A binder for this site has to satisfy two kinds of chemistry at once. One part of the surface is helical and carries several positive charges set among small greasy patches. The other is a strand and a tight turn, mostly polar and uncharged, with a proline at its edge. The target is the glycerol operon regulatory protein of an actinomycete, a bacterial transcription regulator. Every structure and every verdict on binding here is computed, read from a model's predicted interface, and none has been measured.

Target sequence: MSTSATSGTPAPTPGSPSPVGSVDKALALLEVLAAAGPEGRSLRDIAAAAGLNKASVHRLLRALLHRGFAEQSPADQRYRLGASALELARSFGGGEELPARFAPALASISQQTEELVHLGQLDGPRVLYLDKVEPERTLRVWSRVGRRAPAARTAMGRALLAADGIRAEALSAFAAATGAAGTGTAGTGAAGAGAVLSPARLSAVVEQAALRGWAEEVEENEAGIACVGVALVRPVGRSVAVSVTGPLERLGQARRAQIGELLRETLARLAPEEFTVAPRE

Starting binder sequence: SSRRDMRRMLKQIFMSFWRYLKSEDSGKDKEMEDEIFALKKAFSRRHGIEIRYIQDILNSVFPEAIESDDEASAFFEDNADAMLDILEAHRR

Folding the sequences together gives this model.
């Protein structure tokens, strides 16, 4: 199982401290353990990763062990995620297992494009990243499953807004949310992010996505990065979206159109039966 | 005698782990970890108690507000019988 770098980083509101520091630290430790994978991490390595002293980390680990969110191996003394984390994750999404169900489509898109592929869905004004397939070649774009990003600034979010028919005044909350703190937002070292996206601008990109059949996002989250996204709808349940992300030098306008059509064709063939690629308007 | 030996070895583990948690010399962390693990393995081999139960002791009864070796030693001595009772219940 591959994980992105920085997968243990919490997703705090920039510039705003956590209301309860010890809870924030315990949740950060869960992210460090998740990034460690099945091999686990020693106490000293967890302390280094979390930026906390060993006594503090041990105290927090005792709490996680008590609840079964961590385990310590007697074979090597390393800590890893415990079974409580699995049970918690199984409750998410009502047990739909969308990542597993989309895996064939995501793998095919990854193979055809050799770029980063994501699966996501709306969660309020944000897109929740449900799964990813990393390309074989080195890609400097960082992402992680479970991350939320402002929907209005993502290709997946724009595709979902188009497919769900969210227009006009309903877009105001989504546009306003682009100024809120969040993962991958302005001020974290990414160029090009910063200004709140106007409702008029958002309306234009959503309408274009509906007519064209795919959404785009070019350098609005990270300088030098472009994304193409396509939404899928179903009679019952939330829509989902699939995107392709890569460096702008490989994803010029002509290539983005090719990827948009590739996404539509591949998903029509390989997505789960109840999902239909969002029709063009 | 067996219980007295268990007590001595457990105290060694407890005090070594306390010192490791408090050490600010990260250059020695690996060495201290290896020494503690060796002590746990020796305890397990000698007394027929699986390492996970030793881990459980350190993770459940270890004090939070100890500032010195003397305080750590006193805490151990005050609680040693309870810890040994737990471990002996798991002796193979």
């Amino acid at each position: 199982m591959s994980t992105s770098a920085t997968s243990g980083t919490p997703a705090p509101t920039p510039g705003s401290p956590s209301p309860v520091g010890s809870v924030d630290k315990a949740l950060a430790l869960l992210e460090v353990l998740a990034a460690a994978g099945p091999e686990g991490r020693s106490l000293r390595d967890i302390a280094a990763a979390a930026g906390l002293n060993k006594a503090s980390v041990h105290r927090l680990l005792r709490a996680l062990l008590h609840r079964g969110f961590a385990e310590q191996s007697p074979a090597d003394q390393r800590y890893r995620l415990g079974a409580s984390a699995l049970e918690l994750a199984r409750s998410f999404g009502g047990g739909e297992e969308l990542p597993a169900r989309f895996a064939p489509a995501l793998a095919s898109i990854s193979q055809q494009t050799e770029e980063l592929v994501h699966l996501g869905q709306l969660d309020g004004p944000r897109v929740l990243y449900l799964d990813k397939v990393e390309p074989e070649r080195t890609l400097r774009v960082w992402s992680r499953v479970g991350r939320r990003a402002p929907a209005a600034r993502t290709a997946m979010g724009r595709a979902l807004l188009a497919a769900d028919g969210i227009r006009a005044e309903a877009l105001s909350a989504f546009a306003a949310a682009t100024g809120a703190a969040g993962t991958g937002t302005a001020g974290t070292g990414a160029a090009g992010a910063g200004a709140v996206l106007s409702p008029a601008r958002l309306s234009a990109v959503v309408e274009q996505a509906a007519l064209r059949g795919w959404a785009e996002e070019v350098e609005e989250n990270e300088a030098g990065i472009a994304c193409v996204g396509v939404a899928l709808v179903r009679p019952v349940g939330r829509s989902v979206a699939v995107s392709v992300t890569g460096p702008l030098e490989r994803l010029g306008q002509a290539r983005r159109a090719q990827i948009g059509e590739l996404l539509r064709e591949t998903l029509a063939r390989l997505a789960p039966e109840e999902f239909t690629v969002a029709p063009r308007e | 005698s067996s219980r007295r030996d268990m007590r001595r070895m457990l105290k060694q583990i407890f005090m070594s782990f306390w010192r490791y948690l408090k050490s600010e010399d990260s250059g020695k962390d690996k060495e201290m970890e290896d020494e503690i693990f060796a002590l746990k393995k020796a305890f397990s081999r000698r007394h027929g108690i699986e390492i996970r139960y030793i881990q459980d002791i350190l993770n459940s009864v270890f004090p939070e507000a100890i500032e010195s070796d003397d305080e750590a030693s006193a805490f151990f001595e005050d609680n040693a019988d309870a810890m040994l009772d737990i471990l002996e219940a798991h002796r193979r």

On the target, the charged face includes Arg44, Lys54, Arg59 and Arg62, with Leu43, Ala55, His58 and Leu65 among them. The polar face runs from Gln72 through Pro74 and Ala75 to Gln77. The starting binder, a 92-residue minibinder, meets the first face with helix 1, the start of helix 2 and the loop after helix 3, and the second with the rest of helix 2 and helix 3. It is the first reference, and each trial is compared with the best design so far.

The first trial makes two mutations in the binder, Phe37 to Lys and Leu58 to Ala. The double mutant is a far poorer predicted binder, so the reference stands. In the reference, Phe37 on helix 2 lies against the target's Ala75 and Gln77, while Leu58 on helix 3 only grazes His58. The variant is not placed reliably, so its new contacts are unknown. Exchanging an aromatic ring for a charged chain beside Ala75 is a likely cause, though the two mutations are not separated.

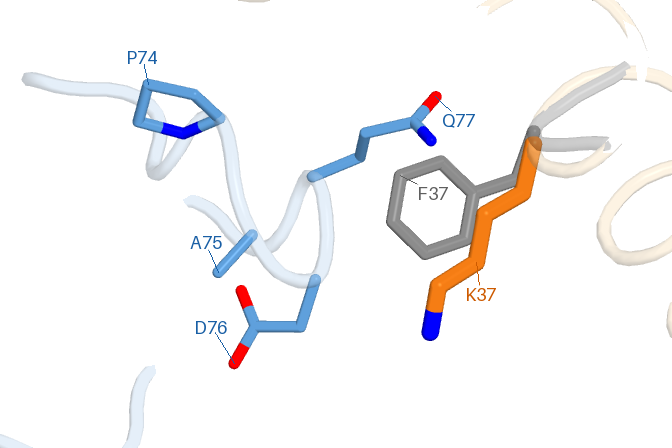
Binder mutation Phe37 to Lys, old side chain in gray and new one in orange, near target residues Pro74, Ala75, Asp76 and Gln77 in blue. Only one of the repeated predictions is pictured each time, with dashes for its possible hydrogen bonds; the text counts only contacts that most of the models share.

The second trial pairs Gln55 to Tyr with Asn59 to Asp, both on helix 3. Predicted affinity falls a long way, and the reference is kept. Gln55 hydrogen-bonds to Gln77 and to the backbone of Gln72; Tyr55 keeps only the second bond, though it still packs against Gln72 and Pro74. Asn59 bonds to His58 and Gln72, and Asp59 keeps only His58. The lost hydrogen bonds to the two glutamines probably matter more than the new negative charge near Arg62.

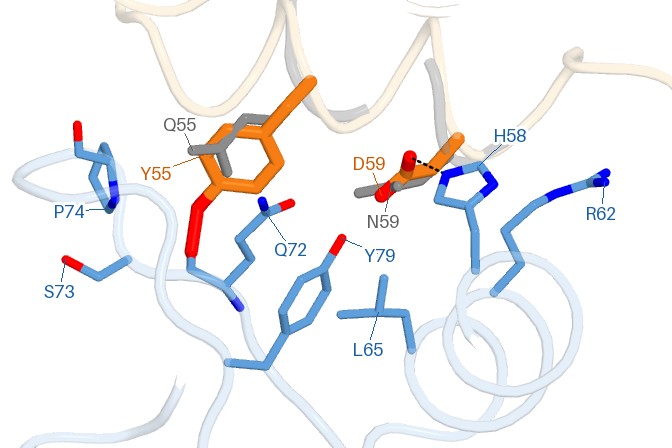
Binder mutations Gln55 to Tyr and Asn59 to Asp, near target residues His58, Arg62, Leu65, Gln72, Ser73, Pro74 and Tyr79.

In the third trial, Gln55 to Tyr appears again, now with Lys30 to Glu on helix 2. This pair is predicted to bind worse, and the reference does not change. Lys30 rests on the target's Arg44, whereas Glu30 hardly meets it, despite the opposite charge. Tyr55 still covers Gln72, Pro74 and Gln77, but its side chain now bonds to the backbone of Pro74 instead of to the glutamines. That exchange may be unfavorable, but the contacts do not settle which mutation costs more.

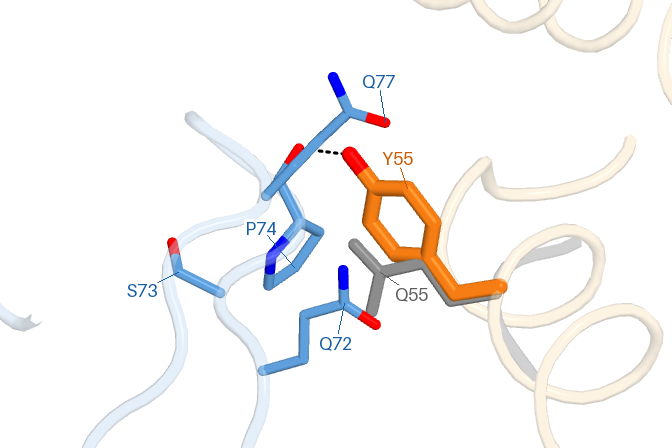
Binder mutation Gln55 to Tyr, near target residues Gln72, Ser73, Pro74 and Gln77.

Four mutations make up the next trial: Lys30 to Arg, Glu33 to Asn, Ile51 to Glu and Arg52 to Lys. Together they are expected to reduce affinity greatly, and the reference is retained. Glu33 forms a salt bridge with the target's Arg44, on which Lys30 also packs; Ile51 and Arg52 both lie on Pro74. The variant's own contacts cannot be read with confidence. Asn33 has no charge to offer Arg44, which is one plausible reason for the fall.

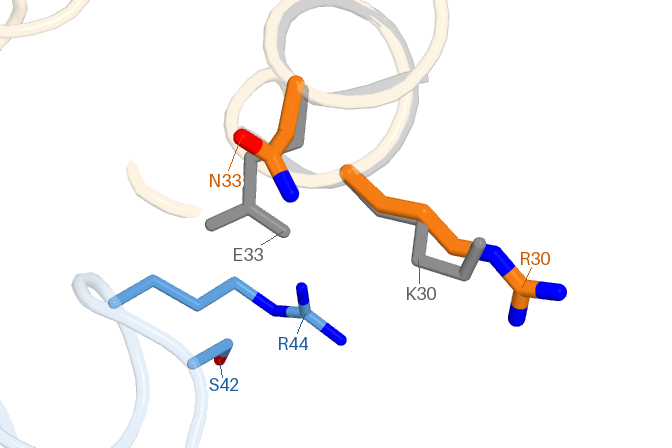
Binder mutations Glu33 to Asn and Lys30 to Arg, with the variant laid onto the earlier design's pose, near target residues Ser42 and Arg44.

The fifth trial combines Leu21 to Tyr, Arg52 to Met, Leu58 to Trp and Asn59 to Arg. The result is a far poorer predicted binder, and the reference stays. Tyr21 still packs on Ala55 and His58 but leaves Lys54, Met52 keeps its place on Pro74, and Trp58 finds no lasting contact. Arg59 loses the side-chain hydrogen bonds to His58 and Gln72 and sits against Arg62. Placing one positive charge beside another probably hurts, though four mutations share the result.

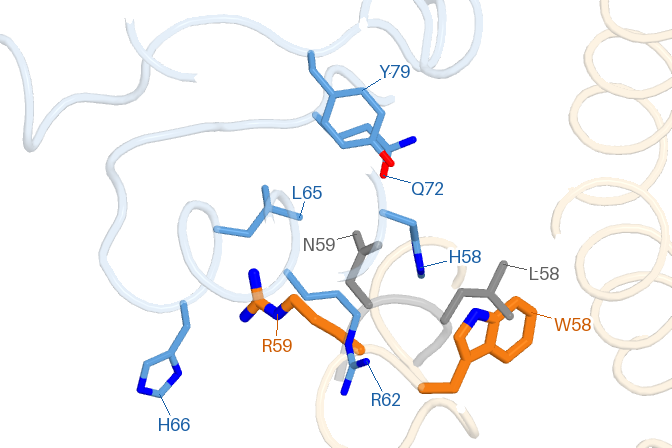
Binder mutations Asn59 to Arg and Leu58 to Trp, near target residues His58, Arg62, Leu65, His66, Gln72 and Tyr79.

Next come Gln55 to Asn on helix 3 and Phe62 to Asp in the loop that follows it. This pair is a better predicted binder and becomes the new reference. Asn55 holds Gln72 by packing and Gln77 by a hydrogen bond, but gives up Pro74 and the bond to the backbone of Gln72. Phe62 had packed on His58; Asp62 instead forms a salt bridge with the target's Arg62. A negative charge suits this arginine-rich patch, which may explain the gain, although the mutations were made together.

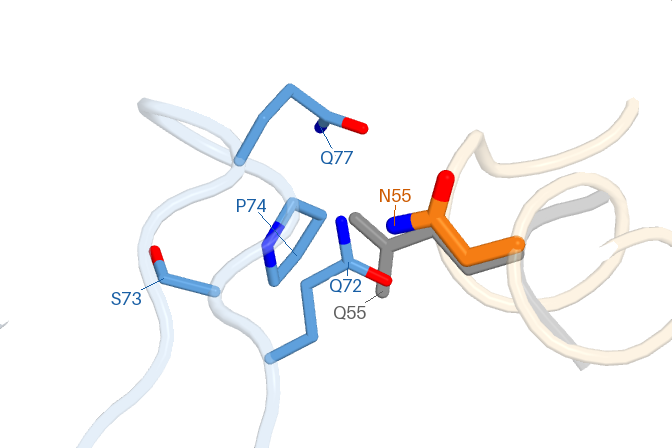
Binder mutation Gln55 to Asn, near target residues Gln72, Ser73, Pro74 and Gln77.

Against this new reference, the seventh trial tests Ile57 to Val and Val61 to Ile. Predicted affinity is about the same, and the reference is not replaced. Residue 57 has no steady target contact with either side chain. Residue 61 works through its backbone, which bonds to His58 and Arg62 before the change and to Arg62 alone after it. Small changes between similar nonpolar side chains probably matter little where the side chain does not carry the contact.

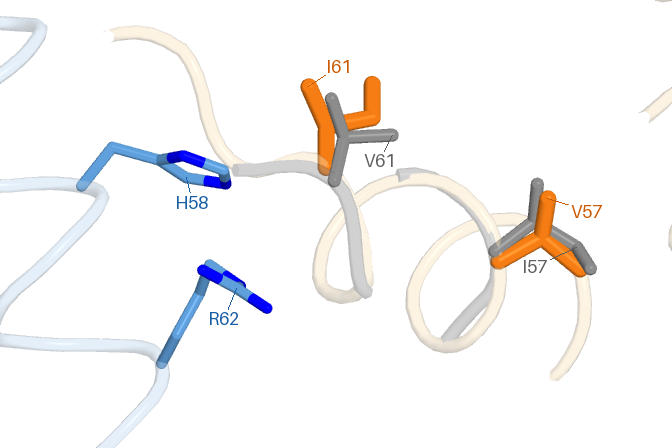
Binder mutations Val61 to Ile and Ile57 to Val, near target residues His58 and Arg62.

The eighth trial brings back Val61 to Ile and adds Ser23 to Asn, Pro63 to Phe and Glu64 to Met. The four together are predicted to boost binding, and this design becomes the reference. Asn23 keeps the backbone hydrogen bond to Lys54, and Phe63 still packs on His58. Glu64 had a salt bridge with Arg59; Met64 packs on Ala55 and Arg59, while Asp62 gains a salt bridge to Arg59. The positive patch thus keeps a negative partner as nonpolar contact grows, a plausible source of the gain that no single mutation can claim.

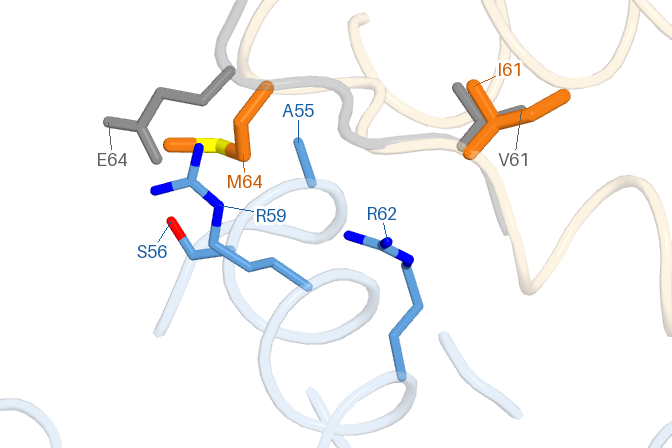
Binder mutations Glu64 to Met and Val61 to Ile, near target residues Ala55, Ser56, Arg59 and Arg62.

Another foursome follows: Tyr20 to Asn, Lys30 to Arg, Glu33 to Tyr and Ala65 to Leu. It is predicted to bind far worse, leaving the reference in place. Tyr20 packs on Leu43 and Lys54 and bonds through its side chain to the backbone of Arg44; Asn20 keeps only its own backbone's bond to Lys54. Tyr33 gives up Arg44 for Asp76 and Gln77, Arg30 has no steady contact, and Leu65 just reaches Arg59. Arg44 is left without its acidic partner, a probable part of the loss.

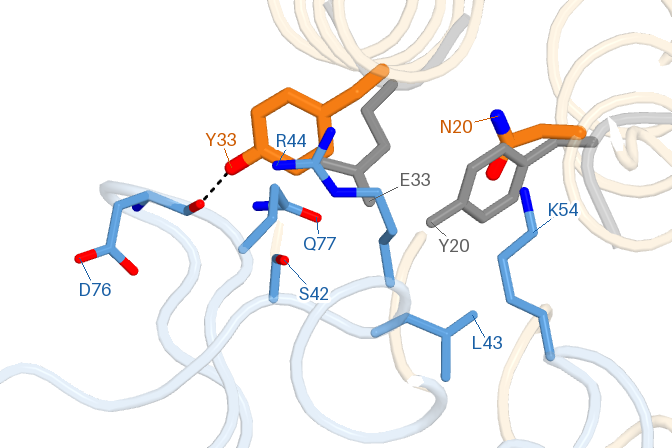
Binder mutations Glu33 to Tyr and Tyr20 to Asn, near target residues Ser42, Leu43, Arg44, Lys54, Asp76 and Gln77.

The tenth trial replaces two aromatic residues, with Phe37 to Leu and Phe63 to Leu. The pair is a poorer predicted binder, and the reference is unchanged. Leu37 still packs on Gln77 as Phe37 did, but Leu63 has only a light touch on His58, where Phe63 had packed firmly. Leucine is nonpolar too, so the missing aromatic surface is the likelier problem, though the trial cannot say at which position.

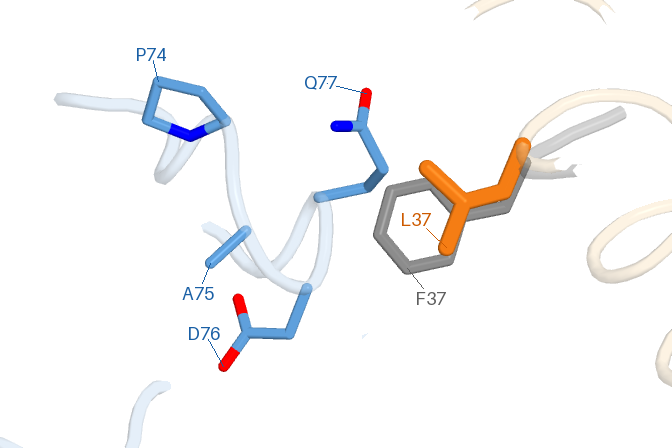
Binder mutation Phe37 to Leu, near target residues Pro74, Ala75, Asp76 and Gln77.

Asn55 to Ile and Ile61 to Val are tried together next. Predicted affinity hardly moves, and the reference is kept. Asn55 packs on Gln72 and hydrogen-bonds to Gln77; Ile55 loses that bond but packs on both Gln72 and Pro74. Val61 keeps the backbone bond to Arg62. Nonpolar contact with the proline may make up for the lost hydrogen bond.

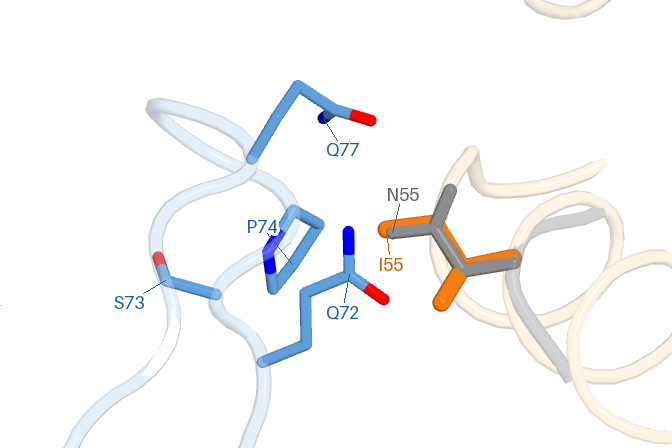
Binder mutation Asn55 to Ile, near target residues Gln72, Ser73, Pro74 and Gln77.

The twelfth trial carries Leu21 to Tyr, Arg52 to His, Ser60 to Phe and Asp62 to Pro. Binding is predicted to diminish severely, so the reference remains. Leu21 nestles among Leu43, Lys54, Ala55 and His58, Arg52 lies on Pro74, the backbone of Ser60 bonds to Arg62, and Asp62 pairs with Arg59. The model gives no dependable placement for the variant. Proline cannot supply the negative charge of Asp62, which probably contributes.

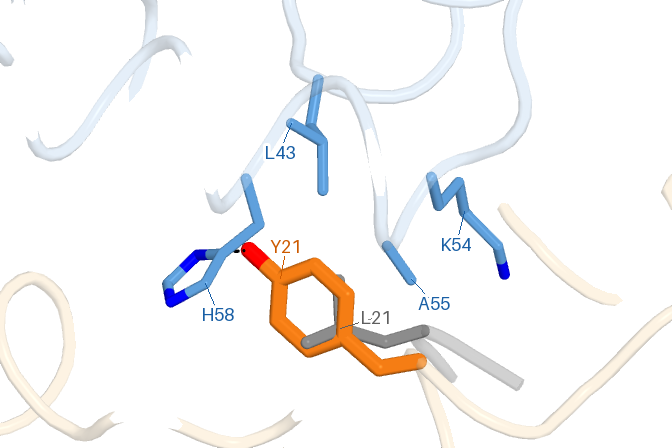
Binder mutation Leu21 to Tyr, near target residues Leu43, Lys54, Ala55 and His58.

In the thirteenth trial, Lys40 to Arg is joined by Leu58 to Arg. The double mutant is a far poorer predicted binder and does not displace the reference. Yet Arg40 keeps the hydrogen bond that Lys40 makes to Gln77 and packs on it as well, and Arg58 forms a new bond to the same residue. Elsewhere, Leu21 loses Leu43 and Glu33 loses its bond to the backbone of Arg44. These contacts do not clearly account for so large a fall.

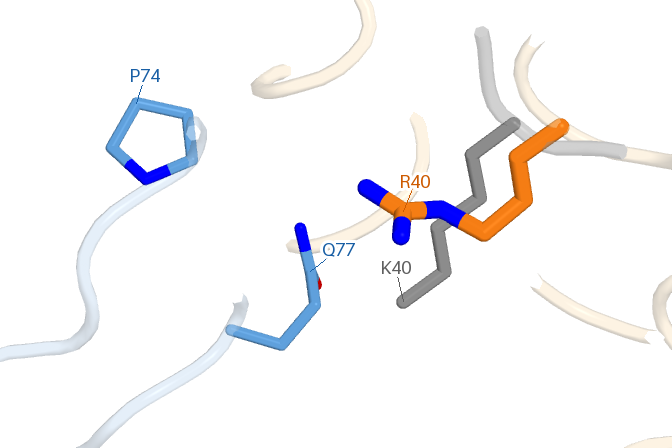
Binder mutation Lys40 to Arg, near target residues Pro74 and Gln77.

Trial fourteen sets Glu33 to Met, Arg52 to Asp, Asn55 to Asp and Leu58 to Phe. Predicted affinity falls sharply, and the reference holds. Asp52 still packs on Pro74, Asp55 keeps both contacts of Asn55, and Phe58 meets His58 as lightly as Leu58 did. The clearest change is at position 33, where Met loses the salt bridge and all other contact with Arg44. Losing that charge pair is the likeliest cause, but the others cannot be cleared.

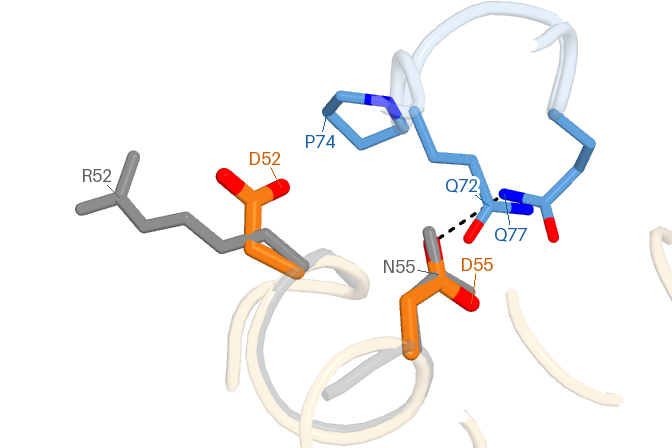
Binder mutations Asn55 to Asp and Arg52 to Asp, with the old binder laid onto the new pose, near target residues Gln72, Pro74 and Gln77.

Leu21 to Gln and Met64 to Trp form the next pair. They are expected to reduce affinity greatly, and the reference stays as it is. Leu21 packs on Leu43, Lys54, Ala55 and His58; Gln21 keeps only His58, with a hydrogen bond added. Trp64 covers Ala55 and Arg59 just as Met64 does. A polar side chain probably suits the greasy spot around Leu43 and Ala55 poorly, though the effect of Trp64 is not isolated.

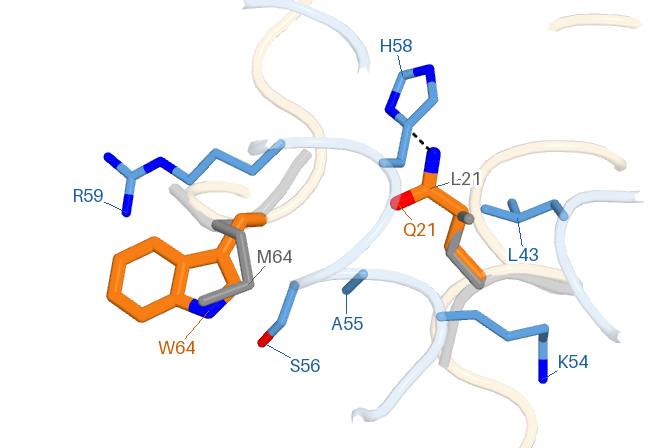
Binder mutations Leu21 to Gln and Met64 to Trp, near target residues Leu43, Lys54, Ala55, Ser56, His58 and Arg59.

The sixteenth trial makes Phe17 to Thr on helix 1 and Asp62 to His in the loop. This is a far poorer predicted binder, and the reference is retained. Phe17 packs on His58, while Thr17 has no steady contact. His62 still lies against Arg59 but no longer forms the salt bridge. The loss of an aromatic contact and of a negative charge together offer a reasonable explanation, without showing which weighs more.

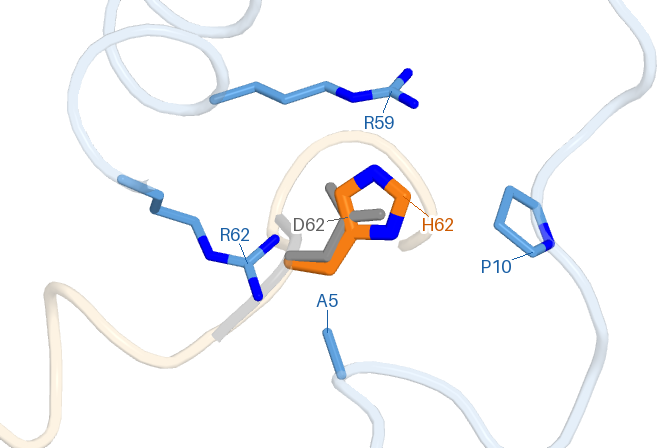
Binder mutation Asp62 to His, with the old binder laid onto the new pose, near target residues Ala5, Pro10, Arg59 and Arg62.

Asn23 to Arg and Leu58 to Met are the mutations of the seventeenth trial. Predicted affinity stays about level, and the reference is not replaced. Arg23 keeps the backbone hydrogen bond to Lys54, and Met58 brushes His58 as Leu58 does. Because position 23 meets the target through its backbone, its side chain probably has considerable freedom.

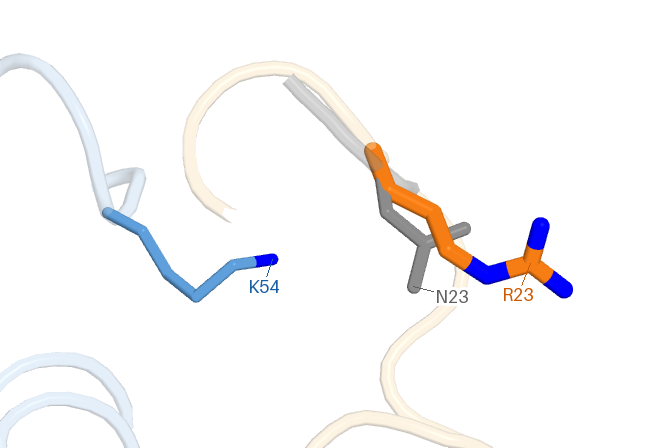
Binder mutation Asn23 to Arg, near target residue Lys54.

The best design overall is therefore the one from the eighth trial, a far better predicted binder than the starting design. It carries Ser23 to Asn, Gln55 to Asn, Val61 to Ile, Phe62 to Asp, Pro63 to Phe and Glu64 to Met.

Final binder sequence: SSRRDMRRMLKQIFMSFWRYLKNEDSGKDKEMEDEIFALKKAFSRRHGIEIRYINDILNSIDFMAIESDDEASAFFEDNADAMLDILEAHRR

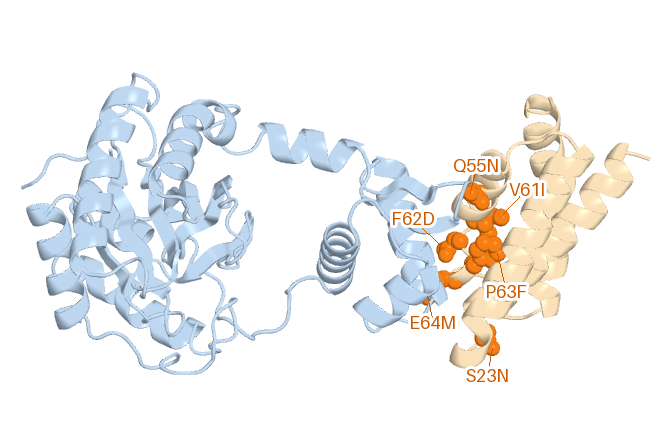
The whole final complex, with the target in pale blue, the binder in pale orange and the side chains that differ from the start as orange spheres.

What does this target want from a binder? The predictions favor negative charge facing its arginines: Glu33 against Arg44, and Asp62 against Arg59. Every replacement of either residue accompanies a large predicted loss, though always alongside other mutations. They also favor a nonpolar Leu21 in the pocket formed by Leu43, Lys54, Ala55 and His58, where neither Tyr nor Gln does well, and aromatic residues at 17, 20, 37 and 63. Asn59 appears best left as a neutral amide, since both Asp and Arg there come with large losses. Position 55 is more tolerant: Asn and Ile look equivalent beside Gln72, while Tyr appears only in poorer designs. Positions 23 and 61 hold on through their backbones and accept several side chains, and Met64 looks better placed than Trp. The things to avoid are extra positive charge near the arginines, polar groups in the greasy pocket, and the loss of an acidic partner. Because nearly all these mutations were made in company, each lesson is best treated as a lead to be tested one mutation at a time.